The binder covers one face of a β-sheet in a DUF4440 domain-containing protein from an Acidobacteriota bacterium. This surface has a hydrophobic middle, with charged and polar residues around its rim and a loop that carries a tyrosine.

Target: MNTHEELLAALDAWKNAMISKDAAALDAVLHPDLAYSHSDAKHENKDDVISKASRPGGAQKIEFSNVVVRDYGNAGFVKADVDYTNRKDDVDSIAYLNVLHVFVKDNGAWRMVARQAVRRPH

Starting binder: MASEEDREFLQSLTDDEAEILFQAFAPALKKDPNSKNLRKVLSDMADTVDNEEVKEMYSKMFS

Backbone model:
């Protein structure tokens, strides 16, 4: 699998771990130094992301489009439009975002080390 | 060795994206100072960022 495909697989692994609320899967795909930034400028670290994902509701569906991948060997980026379906108090809502996902390859595994979201027109 | 595509991608990043990239990669470079790839991406960012405060942050990495 080439680096482009590996970065897309890492993004998919993060998506699946968020939806499944699987803390061990999240621990595996998230870098210890993760800086996770929301469209409202709220910042979270790895422990914050895992803690929130363990709560009821949360991410139901994460859909990528207009995907751009750039790699620097053991570092890489996936920037995409994201339709993020979230559930709170049994109510689903969709955030329409453009998101930069930043990865590093650490001991043979790609881990998300930064994520920055902004809202996009829809 | 910034290709045209790499420069275009980095130039497209917002100031907030450039800042979070620095927050992620600067500590990573400190833990792995011999990483050519991390050094290259941070150097390319220092060359491409227009915002002076963000550019100064990147540039201090290499002073």

The starting binder is a 63-residue miniprotein with three helices. Helix 1 meets target R70 and F77, helix 2 lies across the sheet, and helix 3 rests against the loop at target Y72. Nothing here has been tested at the bench, so every structure and every change in binding is a model's prediction.

All mutations are in the binder. Each mutant is built on and compared with the incumbent, the best design so far.

## Mutant 1: I20L and V41S

I20, on helix 2, packs against target A35, A114 and Q116, while V41, on helix 3, rests on target Y72 and F77. With I20L and V41S together, the model finds binding far less likely and cannot place the binder with confidence. One hydrophobic contact changes shape as another turns polar, and either could be responsible.

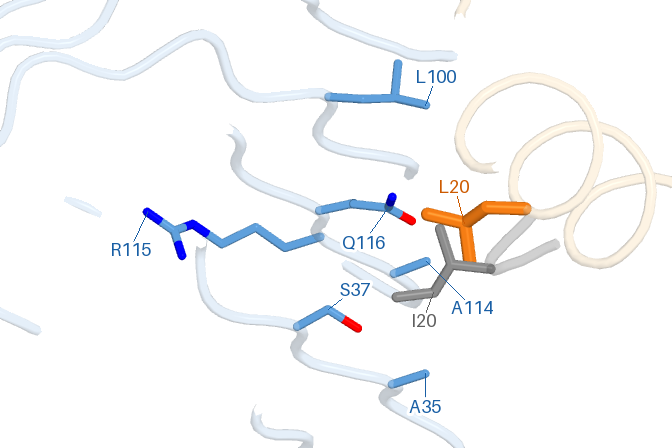
I20L beside target A35, A114 and Q116, with the old side chain in gray, the new one in orange and target residues in blue. Throughout, dashed lines are the polar contacts of just the one model drawn; the discussion ignores those that don't recur across predictions.

## Mutant 2: F25A

F25A removes a ring on helix 2 that lies on target A75, F77, V102, V104 and V113. The mutant is less likely to bind, by the model. A25 makes no lasting contact, presumably because a methyl group cannot cover the same patch. Binder D6 gains a hydrogen bond to target Y72 and binder A28 meets target V104, but these do not make up the loss.

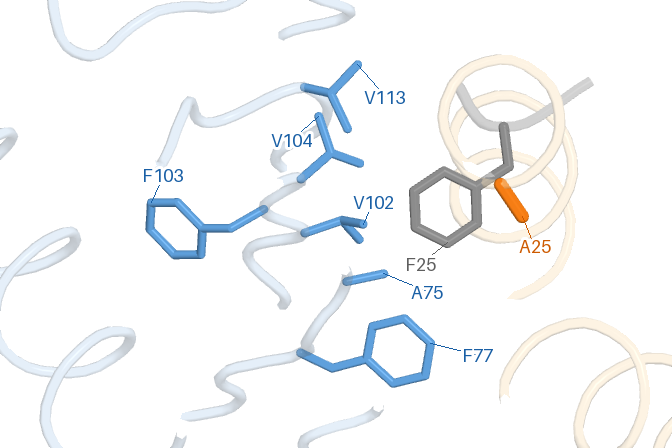
F25A with target A75, F77, V102, V104 and V113.

## Mutant 3: I20E

I20E puts a negative charge where isoleucine meets target A35, A114 and Q116. Predicted chances of binding fall steeply, and no reliable pose emerges. A carboxylate pressed against alanines would lose water without gaining a charged partner, a plausible reason for the drop.

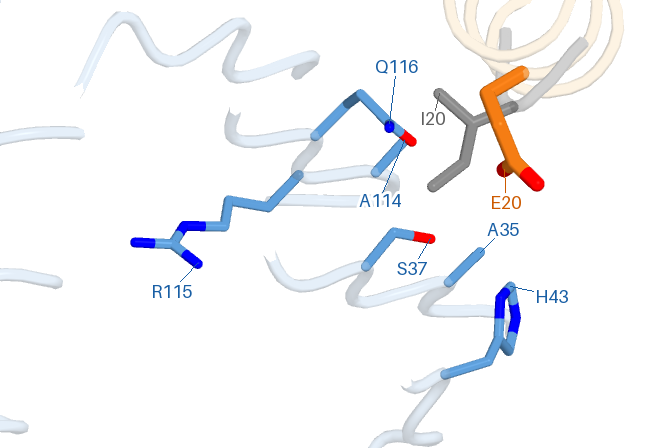
I20E near target A35, A114 and Q116.

## Mutant 4: I20Y and F25L

I20Y enlarges the side chain beside target A114, and F25L shrinks the one over target F77 and V102. The model rates this pair less likely to bind. Y20 keeps target Q116 and hydrogen-bonds to target S37 and H43, but leaves the alanines. L25 touches only target V102, and binder L38 picks up target A75. The new hydrogen bonds seem not to repay the lost packing, though the cost cannot be assigned to either mutation.

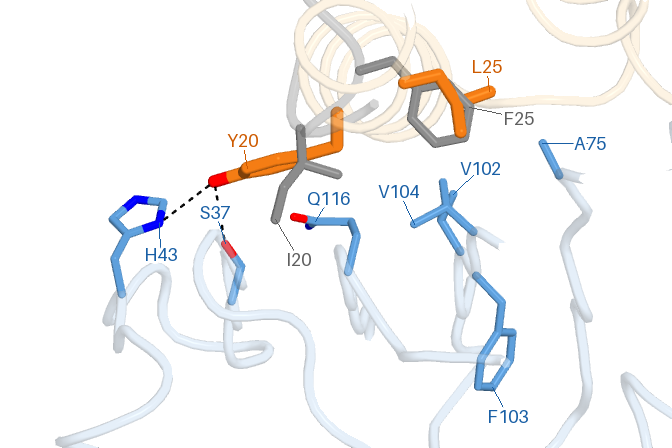
I20Y and F25L with target S37, H43, V102 and Q116.

## Mutant 5: F9M, I20V and F25N

F9, on helix 1, sits against target V68, R70, F77 and K79. F9M makes it flexible, I20V trims the contact at target A114, and F25N puts an amide over target V102. Binding becomes much less likely in the model, which finds no convincing arrangement for the complex. Disturbing so much hydrophobic packing at once may be too much.

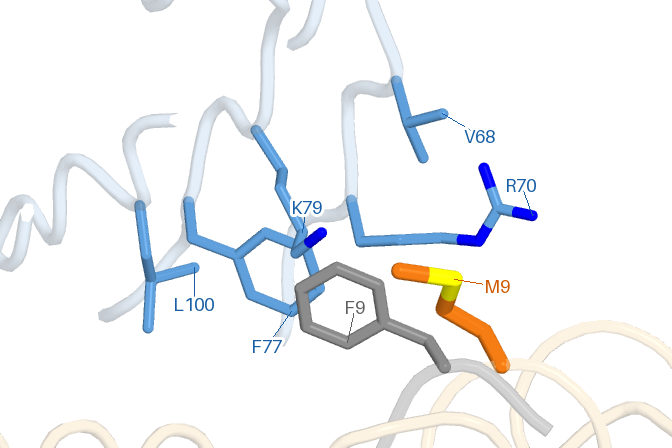
F9M among target V68, R70, F77 and K79.

## Mutant 6: K40Y

K40, on helix 3, lies along target Y72, and K40Y offers that ring an aromatic neighbor. By the model, the change makes binding less likely. Y40 fails to hold any contact with the target. Lysine's slender, flexible chain may fit alongside Y72 in a way the rigid ring cannot.

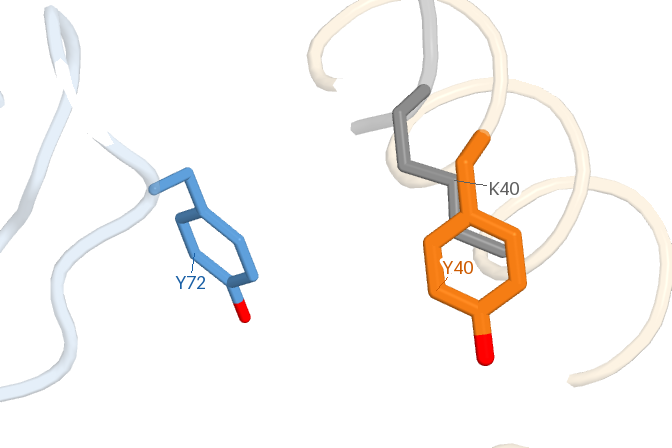
K40Y next to target Y72.

## Mutant 7: L10I, S12A and S35G

L10I and S12A alter helix 1 residues that only graze target Y72 and K79, respectively. S35G alters a loop residue that brushes target N74. The result is a lower predicted likelihood of binding. None of the new residues stays in touch with the target, although binder D6 gains a hydrogen bond to target Y72 and binder L21 reaches target L100. These contacts do not explain the decline.

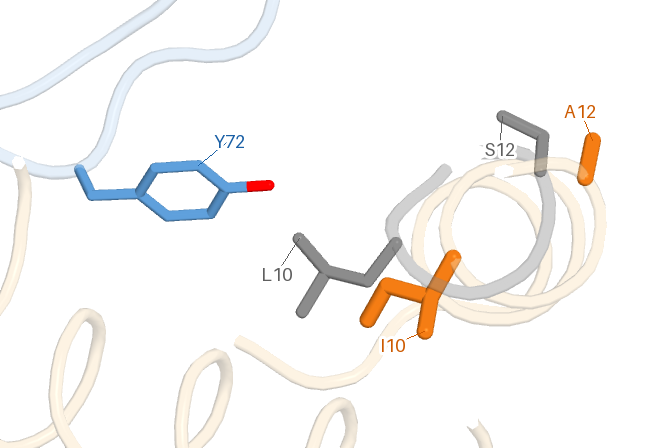
L10I and S12A, shown with target Y72.

## Mutant 8: E17D and K40R

E17, on helix 2, forms a salt bridge with target K79 and packs on target L100 and Q116. E17D shortens it, while K40R swaps the basic residue beside target Y72. Both charges are preserved, yet the model considers the mutant less likely to bind. R40 still lies on Y72, but D17 retains only L100. Aspartate's shorter reach is a reasonable suspect, although arginine may contribute.

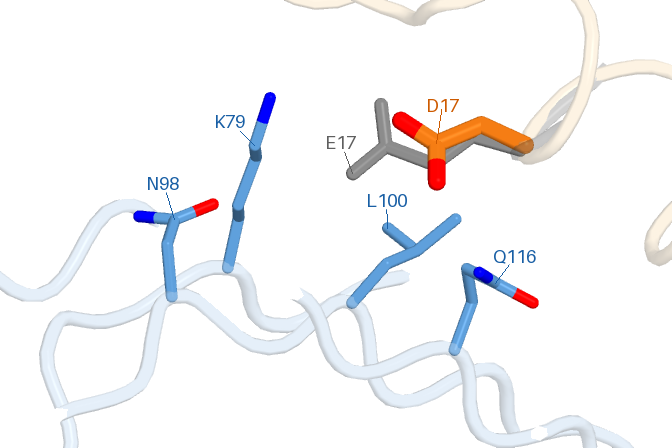
E17D with target K79, L100 and Q116.

## Mutant 9: E5K, L10V and L21A

E5K reverses a charge on helix 1 that pairs with target R70. L10V shortens a marginal contact with target Y72, and L21A cuts back a helix 2 side chain resting on target F77 and V102. The modelled likelihood of binding is about unchanged, and the incumbent stays. K5 lies against R70, while V10 and A21 only skim their old partners. Neither the E5 salt bridge nor the bulk of L21 appears essential in this combination.

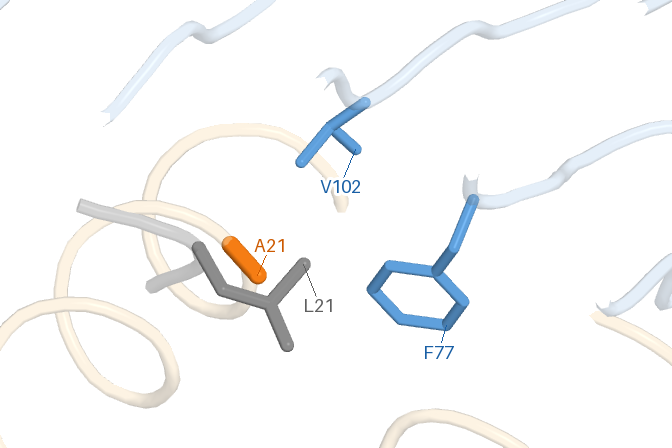
L21A beside target F77 and V102.

## Mutant 10: E17L and A24G

E17L removes the charge facing target K79, and A24G removes a methyl group on helix 2 that touches target V113. This mutant is far less likely to bind, by the model, and has no dependable pose. Losing the salt bridge could matter, as could glycine's tendency to loosen a helix.

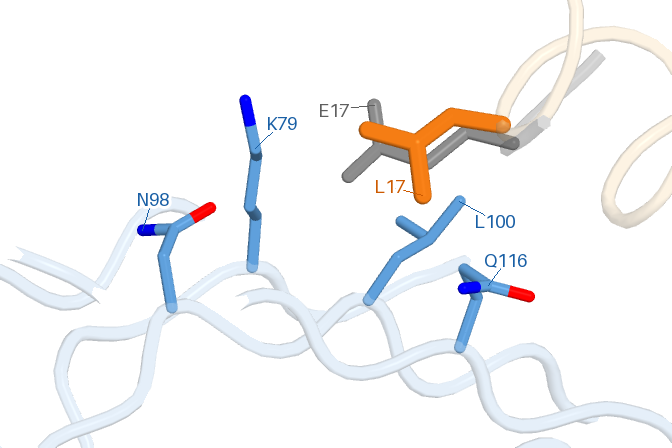
E17L near target K79, L100 and Q116.

## Mutant 11: D6G and N37F

D6, on helix 1, forms a salt bridge with target R70. N37, on helix 3, packs against the target loop and hydrogen-bonds to N74 and the backbone of Y72. Introducing D6G and N37F sharply lowers the predicted chance of binding, and the binder's position becomes uncertain. Neither new side chain can make those polar bonds, so the design may lose its hold in both places.

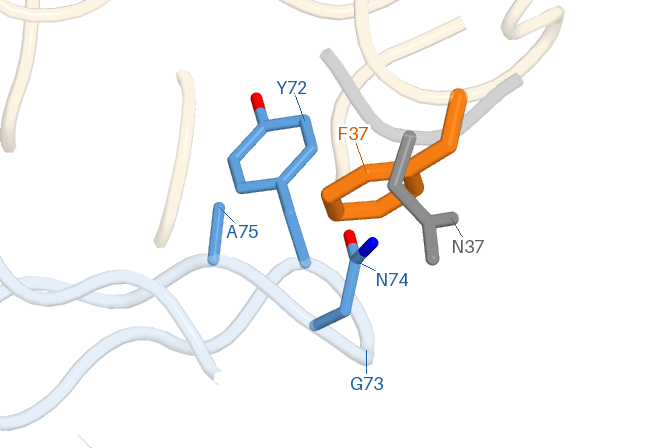
N37F, laid onto the earlier design's pose, with target Y72, G73 and N74.

## Mutant 12: I20S

I20S places a small polar residue at the contact with target A35, A114 and Q116. The model judges binding less likely. S20 hydrogen-bonds to Q116 but gives up the alanines, while binder L10 gains target F77. The penalty is milder than for I20E, suggesting that this spot accepts a neutral hydroxyl more easily than a charge, but prefers isoleucine's packing to both.

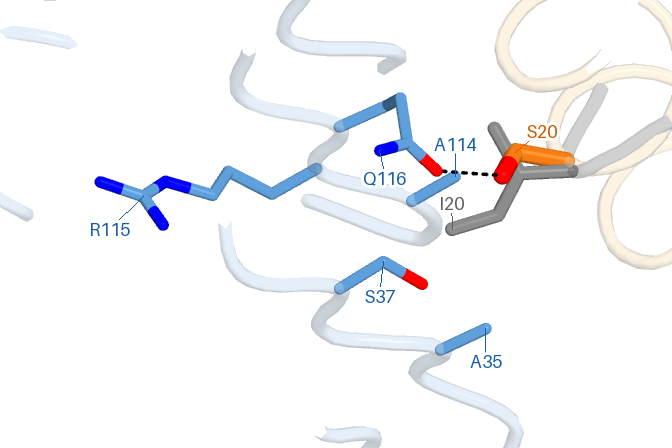
I20S with target A35, A114 and Q116.

## Mutant 13: E17L

Here E17L comes alone, replacing the glutamate that touches target K79, L100 and Q116. Binding is again far less likely by the model, with no trustworthy pose. This mutation is therefore enough to produce the kind of drop seen in mutant 10. Leucine might suit L100, but it probably serves the polar K79 and Q116 poorly.

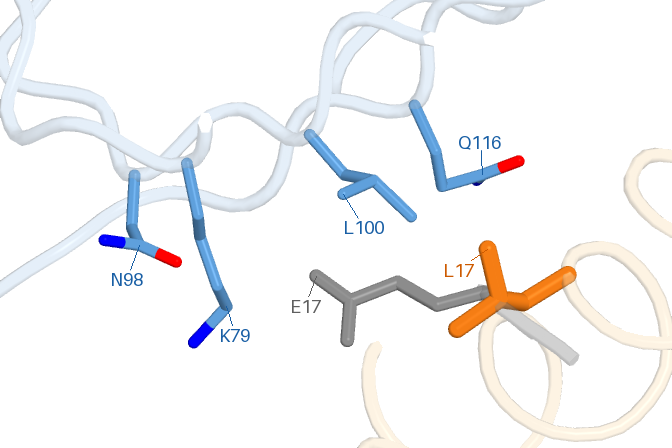
E17L with target K79, N98, L100 and Q116.

## Mutant 14: E5W and E17A

E5W puts a large ring in place of the acid paired with target R70, and E17A truncates the acid paired with target K79. The model gives this design a much poorer chance of binding and settles on no clear pose. That fits a need for glutamate's length and charge at position 17, though the tryptophan could also do harm.

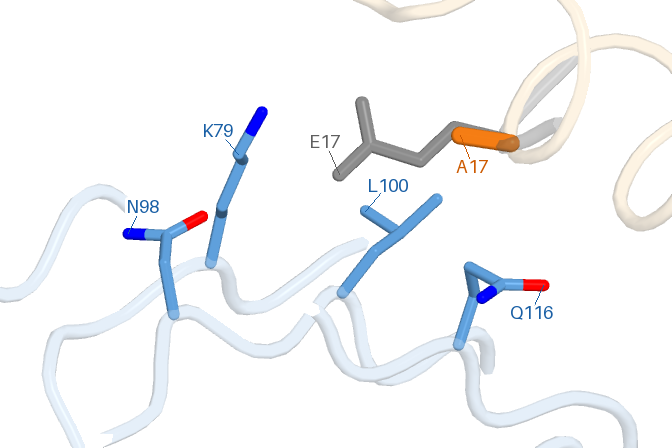
E17A, laid onto the earlier design's pose, near target K79, L100 and Q116.

## Mutant 15: A24E

A24E lengthens the small residue touching target V113 and gives it a charge. The mutant is more likely to bind, by the model, and becomes the incumbent. E24 keeps V113 and also reaches target V102, while binder A28 gains a backbone hydrogen bond to target N74. Glutamate's methylene groups can probably lie on the valines while its charged tip stays in water.

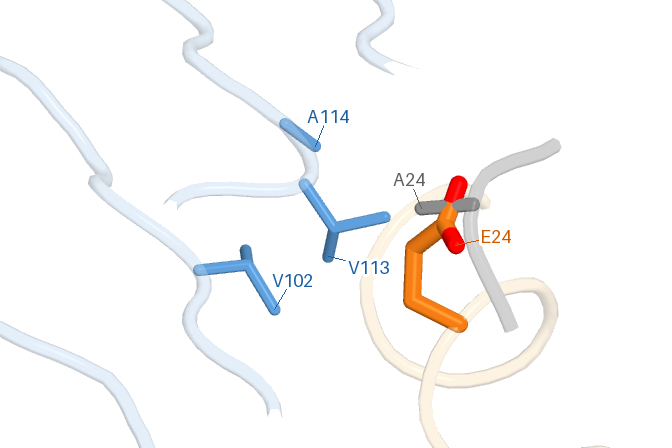
A24E against target V102 and V113.

## Mutant 16: F9L and S43D

In the incumbent, which now carries E24, F9 packs on target V68, F77 and K79. F9L replaces its ring, and S43D adds a charge at a helix 3 position with no regular target contact. The predicted likelihood of binding rises, so both mutations are carried forward. L9 keeps V68 and F77 and trades K79 for R70, while D43 stays clear of the target. Binder L38 gains target A75, and E24 loses target V102. Leucine may fit better, or aspartate may help indirectly.

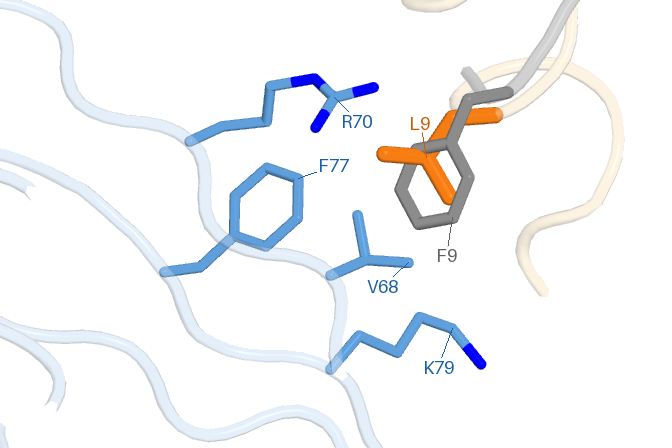
F9L among target V68, R70, F77 and K79.

## Mutant 17: E5L and S35T

E5 now only brushes target R70, and S35 only brushes target Y72. E5L and S35T together leave the design far less likely to bind, according to the model. L5 makes no stable contact, T35 hydrogen-bonds to target N74, and binder E24 regains target V102. Meanwhile, binder I20 loses target A114 and binder N37 loses target Y72. A shift in the binder's seating may be involved, but the contacts hardly account for so large a fall.

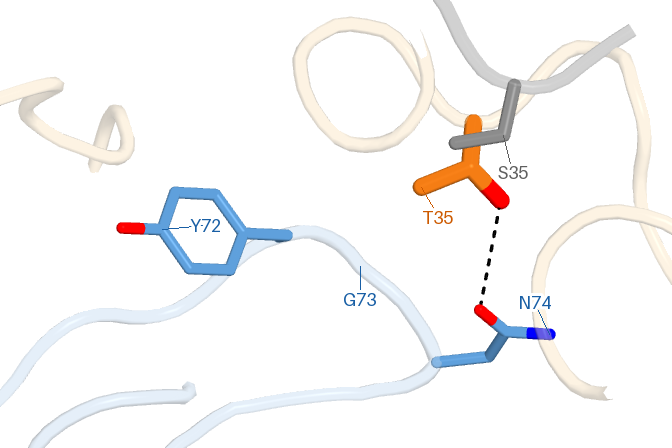
S35T beside target Y72, G73 and N74.

## Mutant 18: F25L, N37Q and V41A

In the incumbent, F25 packs on target Y72, A75, G76, F77 and V102, and N37 and V41 both touch Y72. F25L and V41A shrink two of these side chains, while N37Q lengthens the third. By the model, the combination is more likely to bind, and it takes over as incumbent.

All three new residues pack on Y72. L25 gives up the other contacts, and binder L38 loses target A75, so added contact does not explain the gain. The side chains may simply fit around the tyrosine better as a group. F25L also appeared in the less favorable mutant 4, so its value may depend on its surroundings.

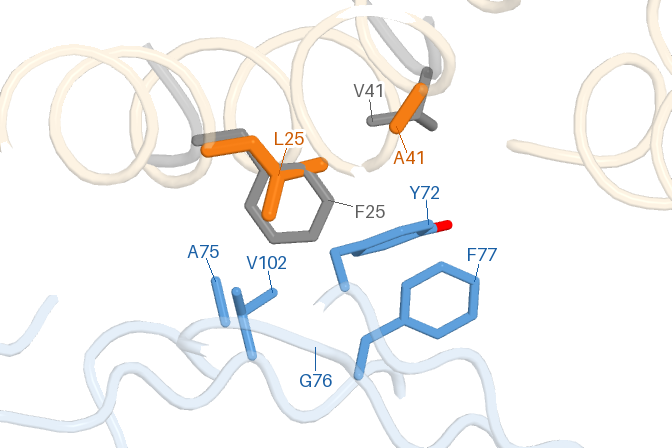
F25L and V41A with target Y72, A75, F77 and V102.

## What this target wants

The best design overall is mutant 18, carrying F9L, A24E, F25L, N37Q, V41A and S43D. The model places it confidently and finds it far more likely to bind than the starting binder.

Final binder: MASEEDRELLQSLTDDEAEILFQELAPALKKDPNSKQLRKALDDMADTVDNEEVKEMYSKMFS

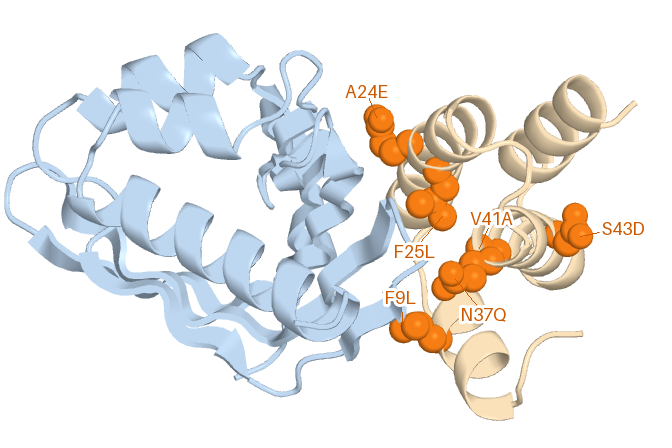
The whole final complex, with the target in pale blue, the binder in pale orange and side chains that differ from the start as orange spheres.

The predictions favor hydrophobic side chains along the sheet: binder L9 on target V68 and F77, I20 on target A114, and L21 on target F77 and V102. Position 20 is demanding, since every mutant that replaces its isoleucine fares worse, while position 21 tolerates alanine in one combination. At position 24, glutamate is favored over alanine against target V113.

Glutamate is also favored at position 17. In the final model it packs on target L100 and Q116 without the original salt bridge to K79, so its value may extend beyond that charge pair. At the rim, binder D6 and K31 form salt bridges with target R70 and D106, although neither is tested alone.

Around target Y72, the favored arrangement is binder L25, Q37, L38 and A41, with nearby A28 making a backbone hydrogen bond to target N74. Position 25 appears to want a sizeable hydrophobic residue, with leucine working in this setting.

The predictions argue against glutamate or serine at position 20, leucine at 17, alanine at 25 and tyrosine at 40. They also favor caution at the edges of the interface, where a mutant can gain a hydrogen bond and still be much less likely to bind.